Minibinder variants against a bacterial DUF169 domain-containing protein

Target sequence: MKETFERFVEAFEMSEYPVLFGYSDDLPAGTLLPPVGEHVCLFALLARTRKEGNPVAFSRSHHGCLGGGYYMGFLDKPREGIEYILSCGIPGQMEGKRFLKTPEIARSRIAQGGGVPAPKKFALFTRADRAQHGEDPEVVIFFAPPDILGGLHALANFDREDEAVVAPFSSGCCAVVTHPLKEGARADARAVLGLFDLSVRTRVQRDVLTFAVPYRMYLRMAENVPESFLVTKTWGVIRKRVRD

Starting binder: GYEITAEFLGIDEENRLVHARIRVIDPDGNPADPDLEVNLYADGASPAEVRAQLDRLARSYADDLDEDD

Predicted starting complex, target first:
């Protein structure tokens, strides 16, 4: 597993390893969890994983927030009042984010999809170079700038007759957990381009988005590297350019 | 620059968790971002190792705030 990701990272000349997501009944040493009863953004904790290599875990009791708990499959219902939080708010009580025009639109979008029930005690995120020998991950999450995202997008489509990438309007947690999990259950799985969630954008670099790939799809992408654009002069030019 | 601290808040011995608060103060003396509260799963770690991990995490968090070019 580690060796496969090393070769993939080298082929793209990525500045960081992807983060692996899956469910586990056990925790690696050094794992970080949110406190009970306090709101902690998933991407604030994942920044520790990306930079320091600490695993991050969530559970029913340590879910960080009601939205995250719901979409990771630990809670049965979304946060009460979420339709107002995403829209106009509630006068005298909360300011809405105004991402959606009305609570009715927000309610309709929320009704179209919920989390996949968590099959194990923990939702676990690990950086690929720190992954222990064990079960395969469910999702491979790349944090990447546009040049790398363009490469991942092209590679995802390389052996497909249909579109292989989707960019749903969704929360950051949905983009890296819920949507790619649901895609992984499809025969024609698609990668999820995301992290357009404005409420969490400040937790990553200005030019970084997520590209979340179901693990089986990642394996096919990795297998395709030697035949792909990655061995061409076009990619060679991109590889050489200096980022700011 | 930034002043950083990692404050020990408590231990959950049953679950082997160390509860800590990371606080970052900007050069003007104001909190630069909300405090970050975390649990560290410290299976088998000595008190010195736990402190070292918390300090490393605190520096990493402060560095995130300094990357606003």
């Amino acid at each position: 597993m580690k060796e496969t990701f090393e070769r993939f990272v080298e082929a793209f000349e990525m500045s960081e390893y992807p983060v692996l997501f899956g469910y586990s009944d056990d925790l690696p040493a050094g794992t970080l969890l949110p406190p009970v009863g306090e709101h902690v953004c998933l991407f604030a904790l994942l920044a520790r994983t990306r930079k320091e290599g600490n695993p991050v875990a969530f559970s029913r009791s340590h879910h960080g927030c009601l939205g995250g708990g719901y979409y990771m499959g630990f809670l049965d219902k979304p946060r009460e009042g979420i339709e107002y939080i995403l829209s106009c708010g509630i006068p005298g009580q909360m300011e809405g984010k105004r991402f959606l025009k009305t609570p009715e639109i927000a309610r309709s979008r929320i009704a179209q999809g919920g989390g996949v029930p968590a099959p194990k005690k923990f939702a676990l995120f690990t950086r690929a170079d720190r992954a222990q020998h064990g079960e395969d991950p469910e999702v491979v999450i790349f944090f990447a700038p546009p040049d790398i995202l363009g490469g991942l997008h092209a590679l995802a489509n390389f052996d497909r007759e249909d579109e292989a990438v989707v960019a749903p309007f969704s929360s950051g947690c949905c983009a890296v957990v819920t949507h790619p999990l649901k895609e992984g259950a499809r025969a024609d799985a698609r990668a999820v381009l995301g992290l357009f969630d404005l409420s969490v954008r400040t937790r990553v670099q200005r030019d970084v988005l997520t590209f979340a790939v179901p693990y089986r799809m990642y394996l096919r992408m990795a297998e395709n590297v030697p035949e792909s654009f990655l061995v061409t002069k076009t990619w060679g030019v991109i590889r050489k350019r200096v980022r700011d | 620059g930034y002043e950083i601290t990692a404050e020990f808040l408590g231990i959950d011995e049953e679950n082997r968790l160390v509860h800590a608060r990371i606080r970052v103060i900007d050069p003007d003396g104001n909190p630069a971002d909300p405090d970050l509260e975390v649990n560290l799963y410290a299976d088998g770690a000595s008190p010195a190792e736990v402190r070292a991990q918390l300090d490393r995490l605190a520096r990493s968090y402060a560095d995130d705030l300094d990357e606003d070019d």

Every structure here is computed, and every binding outcome is inferred from those structures rather than measured.

1. The first variant makes Y41D+S60L on the starting binder, our initial template. Y41 lies against target L27, P28 and T31 and pairs its backbone with target G30 and T31, while S60 hydrogen-bonds to target R48 and touches E52. Predicted affinity for Y41D+S60L: a steep decline from the template. No reliable bound arrangement emerges, so there are no new contacts to read. Losing the aromatic ring, the serine hydroxyl or both could be responsible.

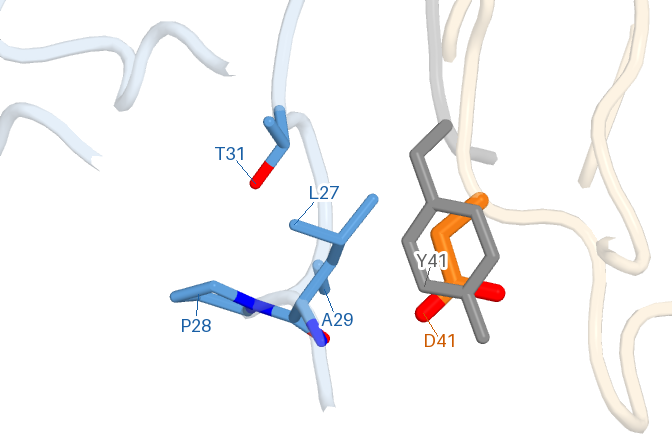
Y41D beside target L27, P28, A29 and T31, with the old side chain gray, the new one orange and target residues blue. Here and below, any dashes link polar atoms that lie close in one sampled model; the text goes by what most predictions agree on, which may be fewer bonds.

2. V38L+D68L changes a strand valine that only grazes target L33, P35 and L45, and a helix aspartate whose backbone hydrogen-bonds to target R206. Here's my read: probably a large gain in predicted affinity. L38 now reaches target L32, while L68 sits loosely near target T202, V204 and R206. The longer side chain at 38 may fill a hydrophobic gap, though this variant cannot separate the edits. It becomes the template.

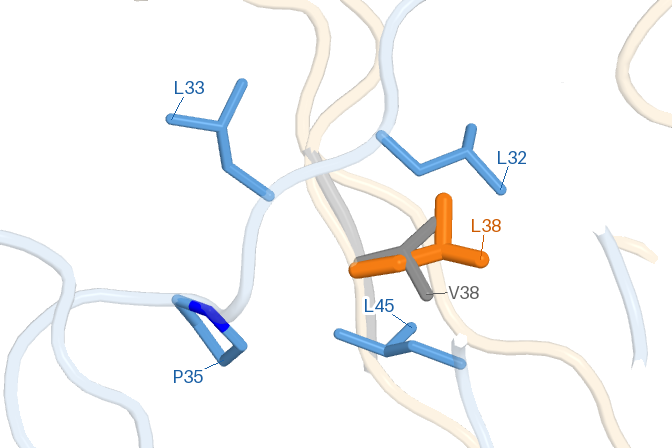
V38L with target L32, L33, P35 and L45.

3. D43P replaces a loop aspartate that just brushes target A29. Note on D43P: modelled binding goes up. The proline settles against that alanine, and binder E67 gains a hydrogen bond and packing with target Q205. A nonpolar ring plausibly suits a methyl group better than a carboxylate does, and it may also stiffen the loop. The edit is carried forward.

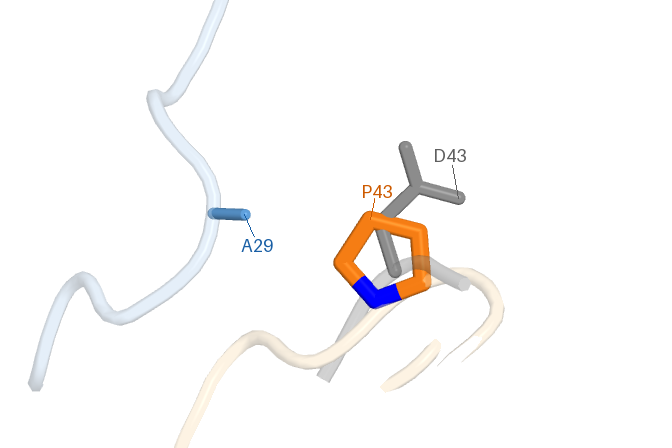
D43P next to target A29.

4. L57K alters a helix leucine nestled among target L32, R48 and E52. With L57K, the binder is expected to bind far less readily. The lysine keeps target L32, forms a salt bridge with E52 and hydrogen-bonds to N54, but leaves R48. Binder L17, L38 and R56 also lose packing. The new polar bonds probably cannot repay the cost of placing a charge against a hydrophobic surface and near an arginine. The template keeps L57.

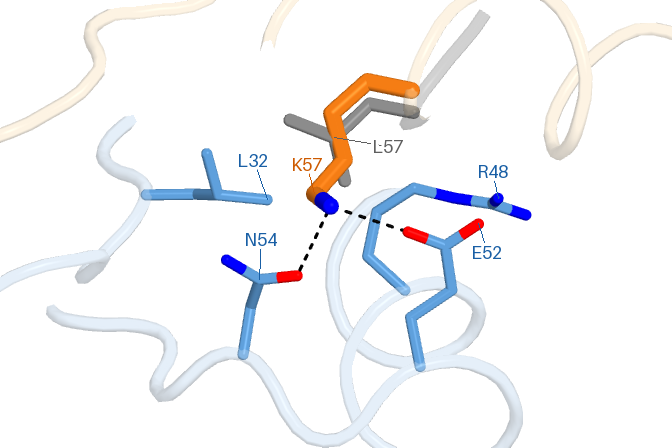
L57K among target L32, R48, E52 and N54.

5. L57V+S60T edits that same leucine along with S60, which in this template hydrogen-bonds to target R48 and E52. Computed affinity: a decline from the template. V57 reaches only target L32, and T60 touches target E52 without either hydrogen bond. Valine may be too short, and both newcomers are beta-branched, a shape helices tend to disfavor. Neither is kept.

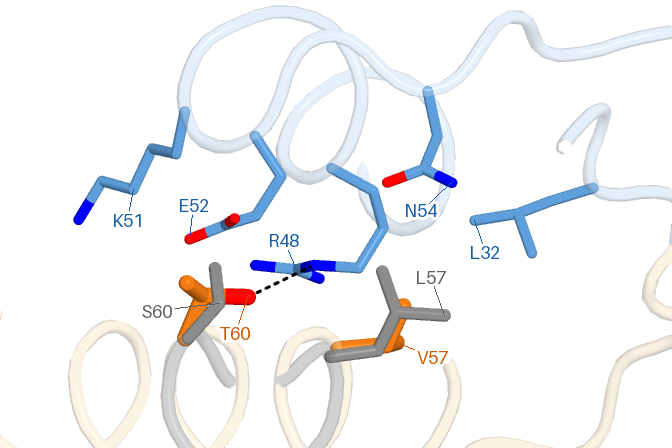
L57V+S60T with target L32, R48, K51, E52 and N54.

6. L36W+Q53E changes two residues with only glancing contacts: L36 near target V40, A44, L45 and R48, and Q53 near target G30 and N54. My read on the prediction: probably a loss in affinity. W36 meets target L45 and E53 hydrogen-bonds to target N54, but binder H19, L38 and L57 each give up a contact. The bulky indole may nudge its neighbors out of place. The template stands.

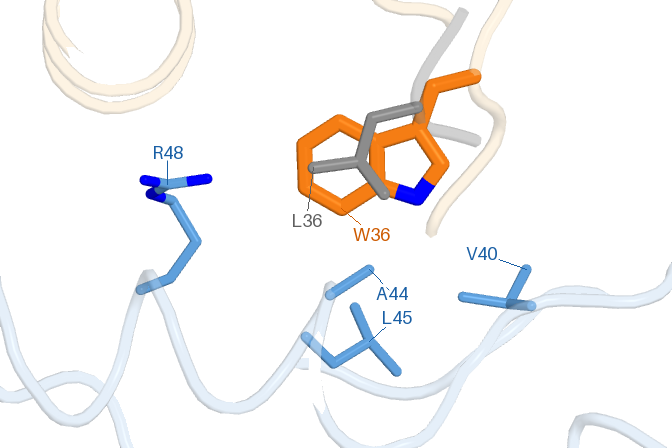
L36W with target V40, A44, L45 and R48.

7. F8V+D33Q edits a strand residue and a loop residue. Neither has a steady target contact in this template, although D33 paired with target R203 in the starting design. Note on F8V+D33Q: predicted binding goes up. The new residues make no lasting contact either. Elsewhere, binder S60 gains a backbone hydrogen bond to target K51 and binder D69 a salt bridge to target R206, while other contacts fade. The contacts offer no clear explanation, but both edits join the template.

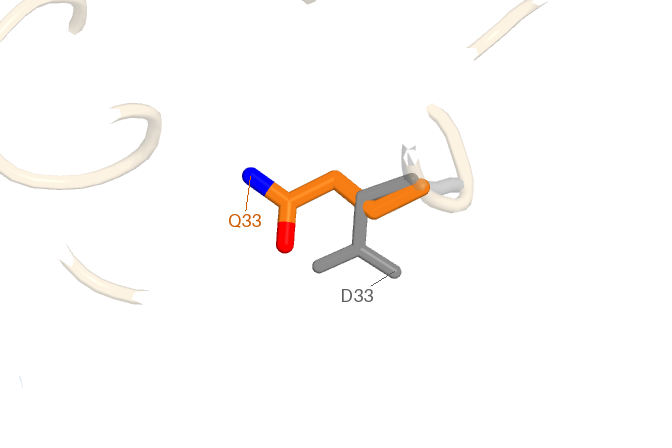
D33Q, with no target residue near enough to draw.

8. L40I+S60V changes a strand leucine resting on target G30 and L32, and the serine now bonded to target R48, K51 and E52. The modelled binder now binds the target much less readily. I40 keeps the same partners, whereas V60 touches target K51 and E52 without any hydrogen bonds, and binder Y41, R56 and Y61 lose packing. The missing hydroxyl is the likelier culprit, though it is not tested alone. Both edits are dropped.

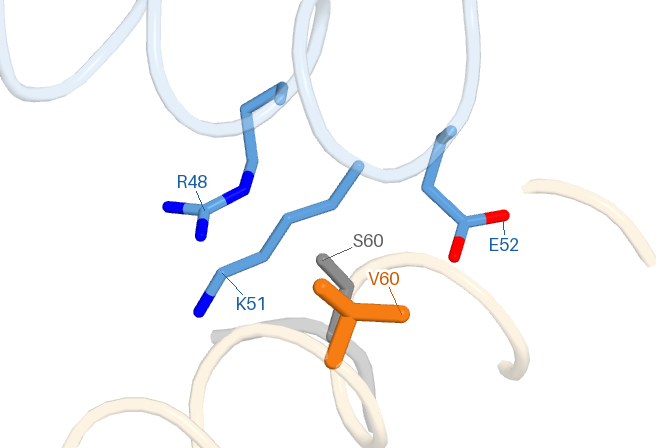
S60V facing target R48, K51 and E52.

9. E67L+L68W reworks the end of the helix, where E67 forms a salt bridge with target K51 and L68 now lies against target R203, V204 and Q205. Predicted affinity: no real departure from the template. L67 takes over the patch L68 held, while W68 meets target T202 and makes a backbone hydrogen bond to R206. These contacts may offset the salt bridges lost at binder positions 67 and 69. The template is unchanged.

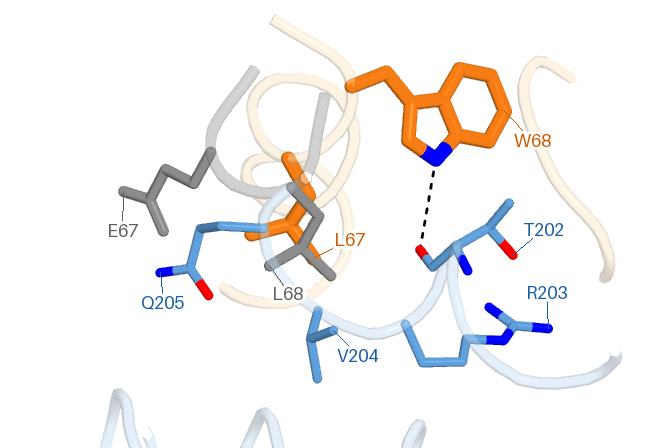
E67L+L68W near target T202, R203, V204 and Q205, with the old binder laid onto the new pose.

10. R56H+Y61W replaces an arginine salt-bridged to target E52 and a tyrosine leaning on target R48. Here's my read: probably a loss in computed affinity. H56 still contacts the glutamate, but with a hydrogen bond in place of the salt bridge, and W61 only skims target R48 and R203. Weaker charge pairing, a poorer ring fit or both could explain it. Neither edit is kept.

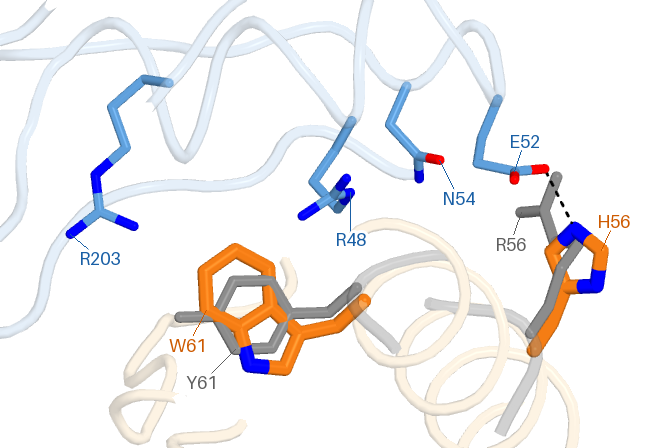
R56H+Y61W with target R48, E52, N54 and R203.

11. L68S puts a small polar residue where leucine covers target R203, V204 and Q205. Note on L68S: predicted binding stays put. S68 just grazes target R206, while binder E67 picks up packing and a hydrogen bond with target Q205. The leucine looks dispensable, which hints that V38L mattered more in variant 2. The template retains L68.

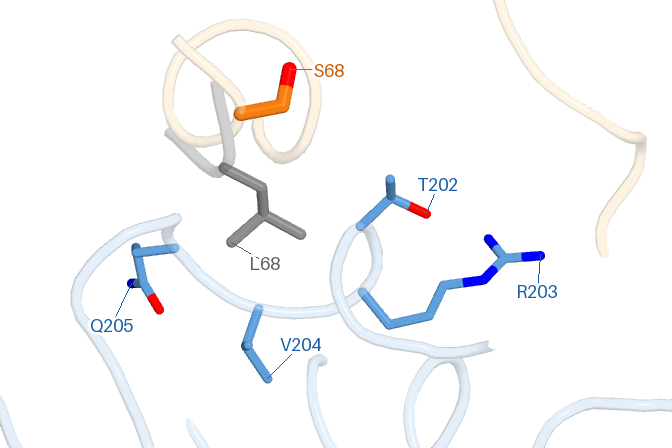
L68S beside target T202, R203, V204 and Q205.

12. R56K+E67D swaps two helix residues for others of the same charge. R56 forms a salt bridge with target E52, and E67 with target K51. With these edits, the binder is expected to bind about as before. Both bridges survive, suggesting that charge matters more here than exact side-chain shape. The template stays as it is.

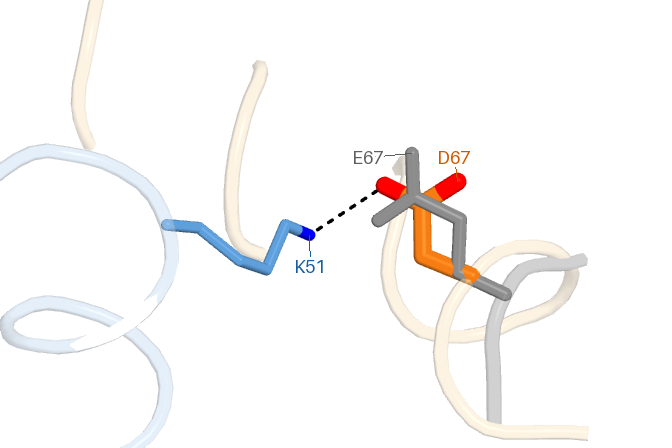
E67D next to target K51.

13. L17K+D64Q changes a strand leucine lightly touching target L33 and H62, and a helix aspartate salt-bridged to target R48 and K51. Modelled affinity: a decline from the template. K17 hydrogen-bonds to target H62, but Q64 keeps only a hydrogen bond to target R48, and binder L38, N39 and Y41 each shed a contact. A neutral amide is probably a poor substitute for a carboxylate between two positive charges, although L17K may share the blame. Both are set aside.

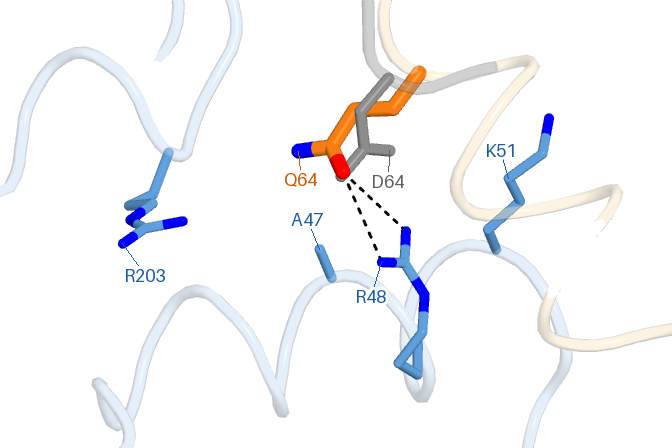
D64Q with target A47, R48, K51 and R203.

14. L38V+Y41M edits the strand that pairs with the target. L38 touches target L32 and L45, and Y41 spreads across target L27, P28, A29 and T31. My read on the prediction: probably a loss in affinity. V38 no longer reaches target L45, and M41 keeps the backbone pairing but loses target P28 and A29. Reduced hydrophobic coverage at either position is a likely cause, so the template keeps L38 and Y41.

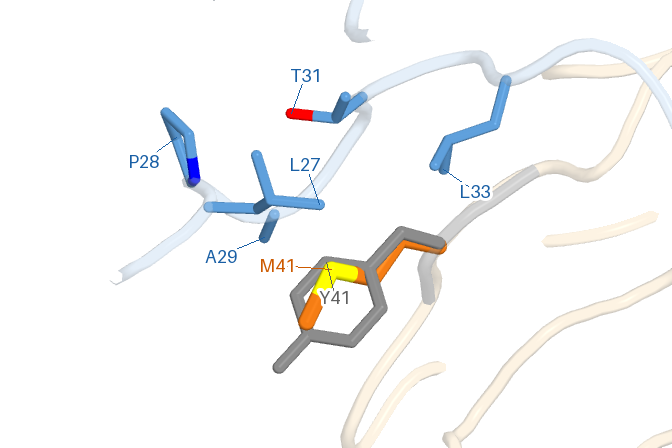
Y41M with target L27, P28, A29, T31 and L33.

15. N39V replaces an asparagine that rests on target L33, pairs with its backbone and hydrogen-bonds to the backbone of target P34. Note on N39V: computed binding stays about level. V39 preserves the pairing and trades the bond to target P34 for packing against P35, while binder L38 loses touch with target L45. Valine suits strands, and the exchange seems roughly even. The edit is not carried forward.

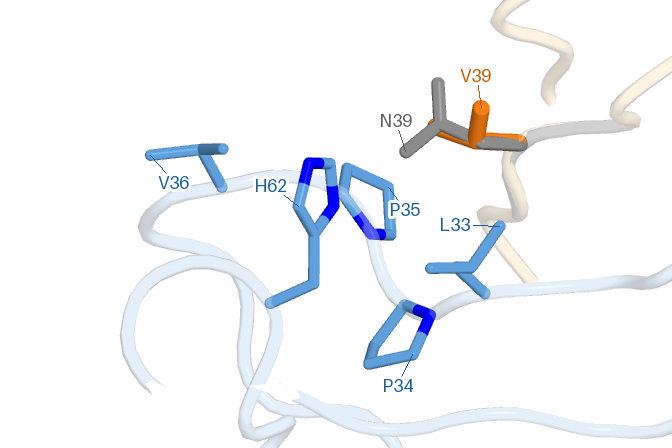
N39V with target L33, P34, P35, V36 and H62.

The best design overall is variant 7, which carries F8V+D33Q+V38L+D43P+D68L. Its interface is confidently modelled, and it is predicted to bind far better than the start.

Final sequence: GYEITAEVLGIDEENRLVHARIRVIDPDGNPAQPDLELNLYAPGASPAEVRAQLDRLARSYADDLDELD

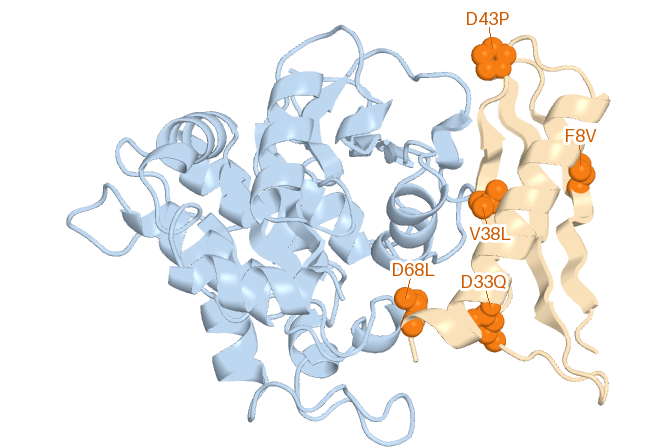
The final complex, with the target pale blue, the binder pale orange and side chains that differ from the start as orange spheres.

The predictions favor a binder that meets this target with a strand and a helix. On the strand, binder positions 39 and 41 pair their backbones with target G30, T31 and L33, and nonpolar side chains cover the surrounding surface. The preferred set is leucine at 38 and 40 against target L32, tyrosine at 41 over target L27 and P28, and proline in the loop at 43 against target A29. Position 39 accepts asparagine or valine.

On the helix, the predictions favor side chains that complement target R48, K51 and E52: a positive charge at 56, leucine at 57, a small hydrogen-bonding serine at 60, tyrosine at 61 and aspartate at 64. Binder positions 67 and 68 are forgiving. The clearest thing to avoid is lysine at 57. Replacing binder S60, neutralizing D64, shrinking L38 or Y41, and putting tryptophan at 36 or 61 also look unfavorable, though each of those warnings rests on paired edits.